# Tuning a minibinder against Cas2

The target is the CRISPR-associated endoribonuclease Cas2.

Target sequence: MFVSVVLDLGNEDSLKAVTGLLFRYGFRQMQKGVFESTSIDDKRLSRLKIDLDRATDFYDSIRYYQYPVEGTVAITSLSEKRWRRVIIREPEQD

Starting binder: MEIKKKEMTFKELVEFIKSGKFKAIELKEDENGQYYIEVEALNSNTIYYLILDEDYIVEEEDE

Predicted complex (target, then binder):
């Protein structure tokens, strides 16, 4: 499954911890604050979400974007220690 | 500094996600309750947007 993660972290300790988690879960860095995995499954992603929550504080922001199947995008965000998820499905063209 | 806004397609949104060539992708709601996606492109002064009209299925989940 394709997953892209974007970080907006307020301090170096959070940056180190979160970056280490992403590398441990098999992500690679695409650019400053942007990480990608093409192989992570739902179970590992759910575990990663828990670990990210533990490694961040109120002022940290994280978003990740999933492209599980054609025509569907999922956006998951952490802000003020609150998780929110939005699933967007493209209209059928038939 | 000048900020340009340009409409994109859902396919272009997917290309931004897969390429990583963005600073931010946000779901936003205008004053009329209309949802749209906004992409702040990397190394560009262009903001791309996708209107999520009634033909899109948008599901929100809170935890």
């Amino acid at each position: 499954m394709f997953v892209s993660v974007v970080l907006d972290l307020g301090n170096e300790d959070s940056l180190k911890a979160v970056t280490g988690l992403l590398f441990r879960y098999g992500f690679r860095q695409m650019q400053k604050g942007v990480f990608e995995s093409t192989s992570i499954d739902d179970k590992r992603l759910s575990r990663l979400k828990i670990d990210l929550d533990r490694a961040t504080d109120f002022y940290d922001s994280i978003r990740y974007y999933q492209y599980p199947v054609e025509g569907t995008v999922a956006i998951t965000s952490l802000s003020e220690k609150r998780w929110r998820r939005v699933i967007i499905r493209e209209p059928e063209q038939d | 500094m000048e900020i340009k806004k340009k409409e994109m397609t859902f396919k272009e949104l997917v290309e931004f996600i897969k390429s990583g060539k963005f600073k931010a992708i946000e779901l936003k709601e205008d004053e009329n309750g209309q949802y749209y996606i906004e992409v702040e492109a990397l190394n560009s002064n262009t903001i791309y947007y996708l209107i999520l009209d009634e033909d899109y299925i948008v599901e929100e989940e809170d935890e």

All structures and binding effects here are computed, not measured.

## Round 1: E61M and E63A

Binder E61 and E63, in strand 5, form backbone hydrogen bonds with target R85 and W83. E61 also rests against R85, and E63 makes a salt bridge to target K49.

The double mutant is expected to be a much weaker binder, with no reliable placement on Cas2. Backbone pairing needs no particular side chain, so the lost charges may be responsible.

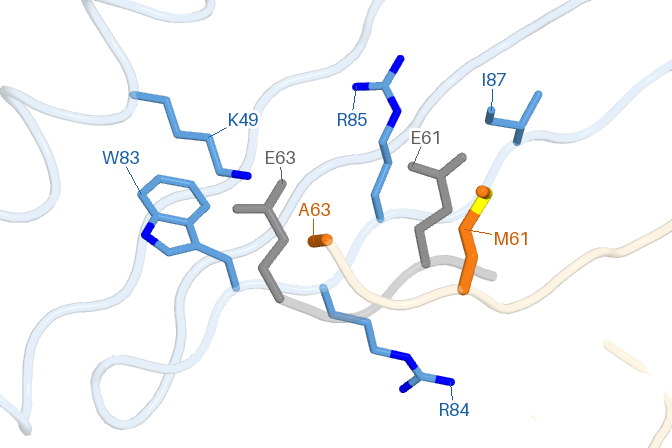
E61M and E63A overlaid on the earlier pose near K49, W83 and R85, with old side chains gray, new ones orange and target residues blue. Only one of the repeated predictions is pictured each time, with dashes for its possible hydrogen bonds; the discussion ignores those that don't recur across predictions.

## Round 2: V14K and D55M

Binder V14, in helix 1, touches target Y67, while loop residue D55 touches target P91.

This is a large predicted loss, and the binding mode becomes uncertain. Lysine may be a poor substitute for valine against an aromatic ring, though D55M could contribute.

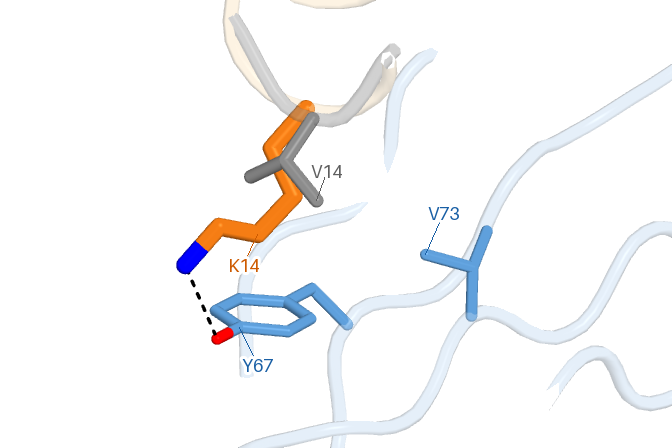
V14K beside target Y67 and V73.

## Round 3: I25V, I57W and E59I

Binder I25, in strand 2, contacts target Y65 and hydrogen-bonds to it through the backbone. I57 and E59 pair their backbones with target R89 and I87.

The mutations are predicted to impair binding severely, leaving no dependable pose. Reduced packing at 25 or an unsuitably greasy strand 5 could explain it.

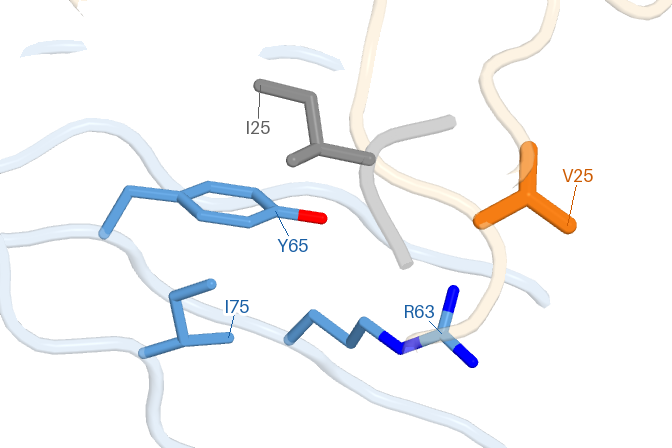
I25V overlaid on the earlier pose near target R63, Y65 and I75.

## Round 4: I57E

Binder I57 engages target R89 through backbone pairing.

Glutamate here is predicted to strengthen binding, and the variant becomes the baseline. E57 keeps the pairing, lies along R89 and forms a salt bridge with it, although binder E60 loses its bridge to target R84. An acid probably complements this arginine-rich target strand better than isoleucine.

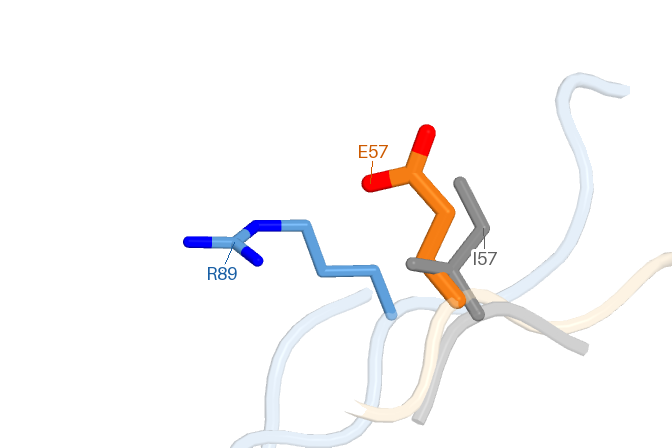
I57E next to target R89.

## Round 5: L27Y, D62E and E63S

Binder L27, in strand 2, touches target V86. D62 has no stable partner in this baseline, and E63 bridges to target K49 and leans on W83.

The result is a better predicted binder, so all three carry forward. Y27 still meets V86, while E62 contacts target R84 and forms a salt bridge, plausibly thanks to its longer reach. S63 hydrogen-bonds to K49 and pairs with the W83 backbone. The individual contributions are unresolved.

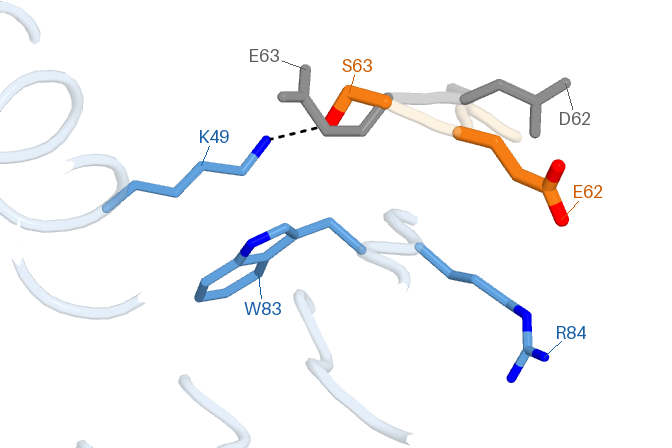
D62E and E63S with target K49, W83 and R84.

## Round 6: D55K and Y56L

Both binder residues sit in the loop before strand 5. D55 touches target P91, and Y56 spans target I88, E90 and P91.

Together they give a large predicted loss and no trustworthy pose. Leucine may not cover the surface that tyrosine does, and lysine may be unwelcome near the target's arginines.

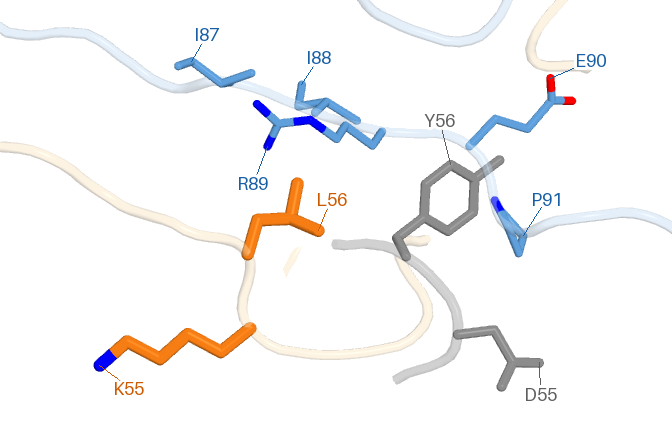
D55K and Y56L overlaid on the earlier pose near target I88, E90 and P91.

## Round 7: I17E and L42K

Binder I17, in helix 1, nestles against target F2, Y65 and V73. Loop residue L42 only grazes target Q31.

This variant is a far poorer predicted binder and cannot be placed with confidence. I17E is the likelier culprit, since burying a carboxylate among hydrophobic side chains is costly.

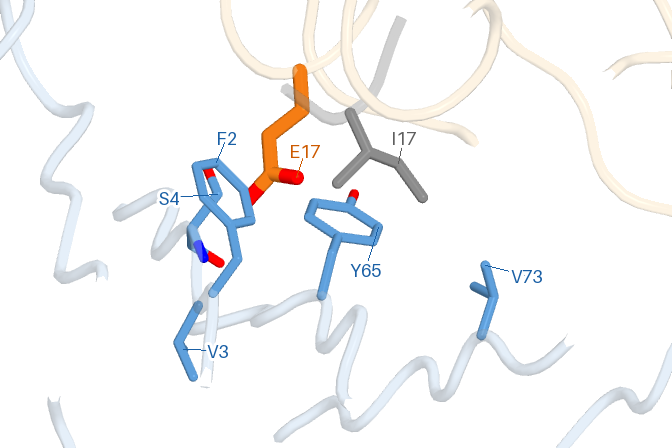
I17E overlaid on the earlier pose near target F2, Y65 and V73.

## Round 8: K18L and A24S

Binder K18, in helix 1, lies against target F2 and Y67. A24, in strand 2, just brushes target R63.

The pair is predicted to improve binding and joins the baseline. L18 meets the same rings, while S24 makes only marginal contact with target Y65. Leucine probably suits the aromatic patch better than a charged lysine, though a contribution from serine cannot be excluded.

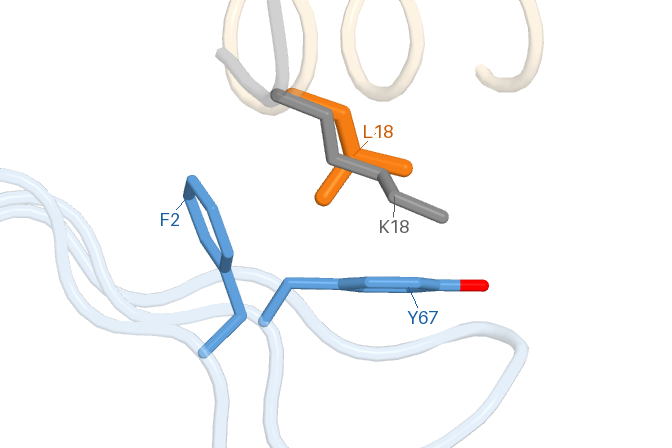
K18L against target F2 and Y67.

## Round 9: Y27L and S63E

Both mutations restore starting residues. Binder Y27 touches target V86, and S63 pairs with the backbone of target W83.

The reversion is predicted to weaken binding, so Y27 and S63 stay. L27 keeps the V86 contact and E63 regains its K49 salt bridge and W83 packing, but binder E61 loses its packing with target R85. At least one of Y27 and S63 apparently helps, and an extra salt bridge does not guarantee a predicted gain.

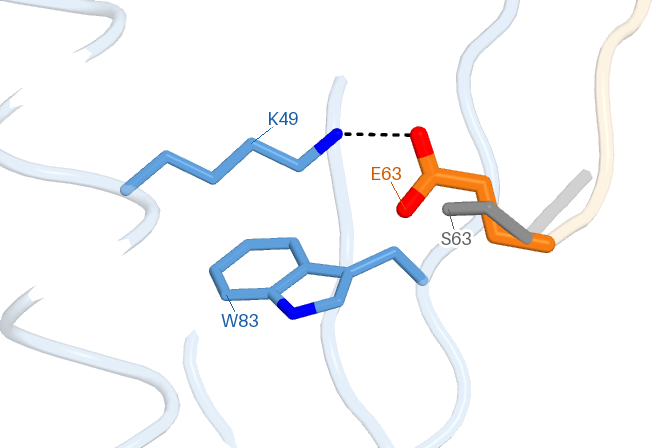
S63E near target K49 and W83.

## Round 10: T46I and D55E

Binder T46, in strand 4, has no lasting target contact, while D55 touches target P91.

Predicted binding is essentially unchanged, and the baseline stays. I46 also lacks a stable partner, and E55 preserves both the negative charge and the P91 contact, which may explain the tolerance.

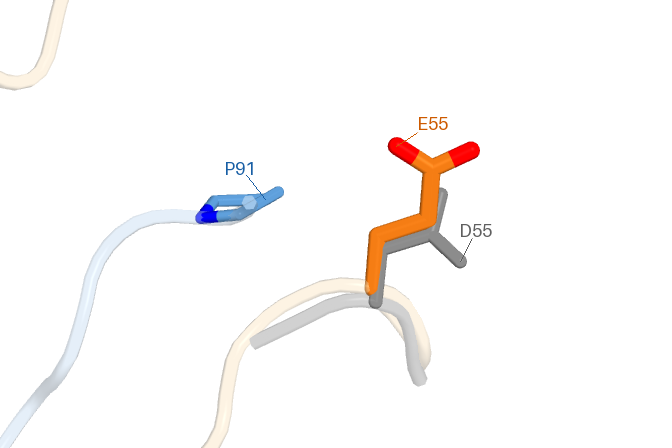
D55E beside target P91.

## Round 11: Y56S and E57Y

Binder Y56 covers target I88, E90 and P91, and E57 pairs with and lies against target R89.

Expect a much weaker binder, with no well-defined pose. Serine gives up the broad ring surface, and tyrosine removes the acid beside R89. Either could be costly.

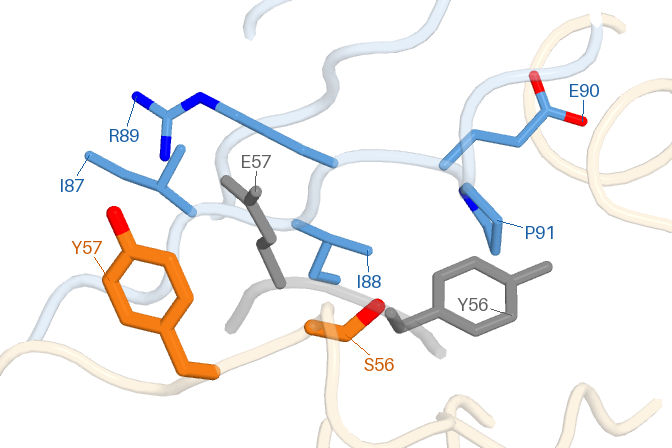
Y56S and E57Y overlaid on the earlier pose along target I88 through P91.

## Round 12: L52E and E59D

Binder loop residue L52 touches target I88. E59 pairs with and rests against target I87, and forms a salt bridge to R89.

These mutations are predicted to weaken binding sharply, and the docking becomes unreliable. L52E puts charge against a hydrophobic residue, while the shorter aspartate may struggle to reach R89.

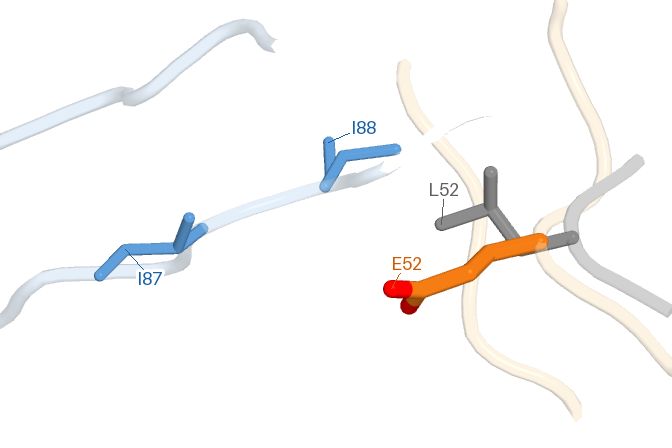
L52E overlaid on the earlier pose near target I87 and I88.

## Round 13: V14T, Y27F and E62Q

Binder V14, Y27 and E62 touch target Y67, V86 and R84, respectively.

The outcome is a large predicted loss. T14 still meets Y67, F27 reaches R84 as well as V86, and Q62 only skims target W83 and R84. Binder E57 and E60 gain salt bridges to target R89 and R84, while E61 loses its packing with target R85. These mixed changes don't explain the size of the drop.

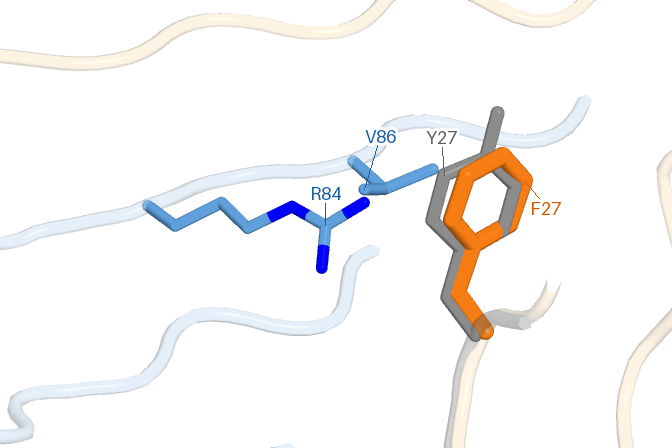
Y27F near target R84 and V86.

## Round 14: V14M and D55L

Binder V14 sits against target Y67, and D55 against target P91.

The pair is predicted to impair binding heavily. Yet both contacts persist, and binder F22 and L42 gain contacts with target Q31, so no lost contact accounts for it. Position 14 may need valine's shape as well as its hydrophobicity, or 55 may need an acid.

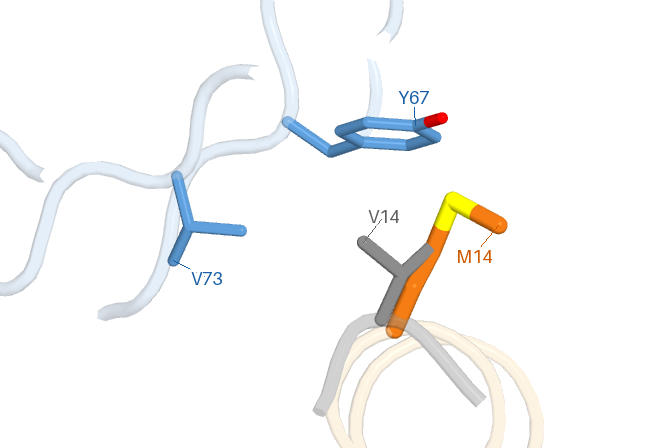
V14M beside target Y67 and V73.

## Round 15: K4E

Binder K4, in strand 1, makes no persistent contact with the target.

Predicted binding stays about the same, and K4 is retained. E4 finds no partner either, suggesting that added negative charge does little away from the interface.

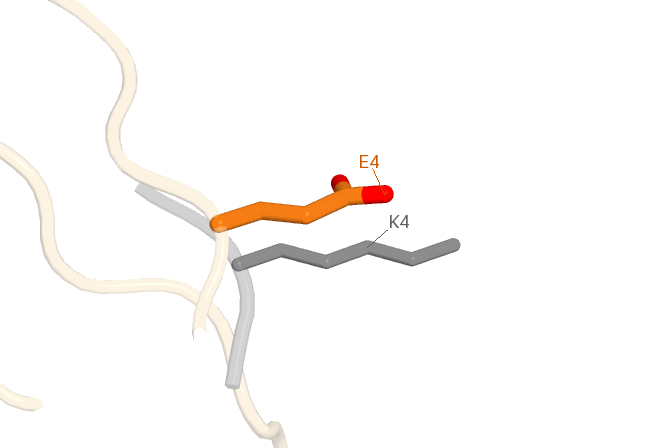
K4E, with no target residue close enough to draw.

## Round 16: F10T, V14E and Y27F

Binder F10, in helix 1, contacts target G71, T72, V73 and E90. V14 touches target Y67, and Y27 touches target V86.

This is a much poorer predicted binder, lacking a credible pose. Shrinking F10 and charging V14 probably undermine the helix's hydrophobic face, while the role of Y27F is unclear.

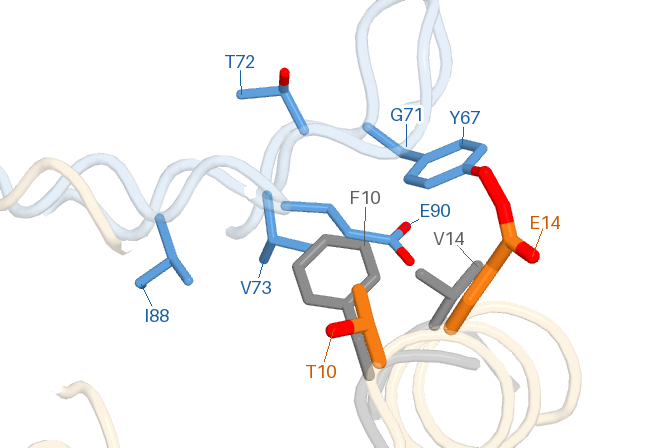
F10T and V14E near target Y67, G71, T72, V73 and E90.

## Round 17: F10K, G20T and E26D

Binder F10 sits against target G71, T72, V73 and E90. Loop residue G20 grazes target Q31, and E26, in strand 2, forms a salt bridge with target R63.

A large predicted loss follows, with no convincing placement. Lysine lacks phenylalanine's flat nonpolar face, threonine may strain the loop, and aspartate may fall short of R63.

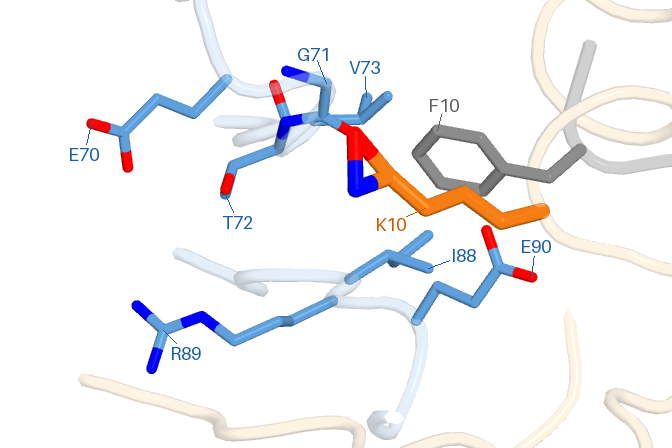
F10K near target G71, T72, V73 and E90.

## The final design

The best design comes from round 8 and carries K18L, A24S, L27Y, I57E, D62E and E63S. It is expected to be a much stronger binder than the start, and its interface is predicted with confidence.

Final binder: MEIKKKEMTFKELVEFILSGKFKSIEYKEDENGQYYIEVEALNSNTIYYLILDEDYEVEEEES

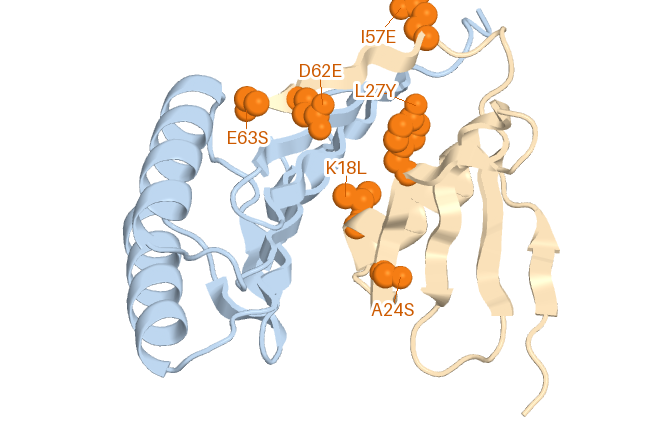
The final complex, with the target pale blue, the binder pale orange and the changed side chains as orange spheres.

## What Cas2 wants from a binder

The predictions favor a hydrophobic helix face, with binder F10, V14, I17 and L18 covering target F2, Y65, Y67 and V73. Binder F22 and I25 add packing around target Y65, and E26 pairs its charge with target R63.

They also favor a binder strand whose backbone pairs with target W83, R85, I87 and R89 through positions 63, 61, 59 and 57. Glutamates at 57, 59, 61 and 62 complement the target's arginines, while the best design ends in serine. Nearby, binder Y27 covers target V86, and I37, L52 and Y56 gather around target I88. Position 55 appears to accept either acid.

The predictions argue against replacing F10, V14 or Y56, putting charge at 17 or 52, removing the acid at 55, or placing bulky aromatics at 57. These warnings all come from combined mutations, so they are less certain than the predicted gain from I57E alone.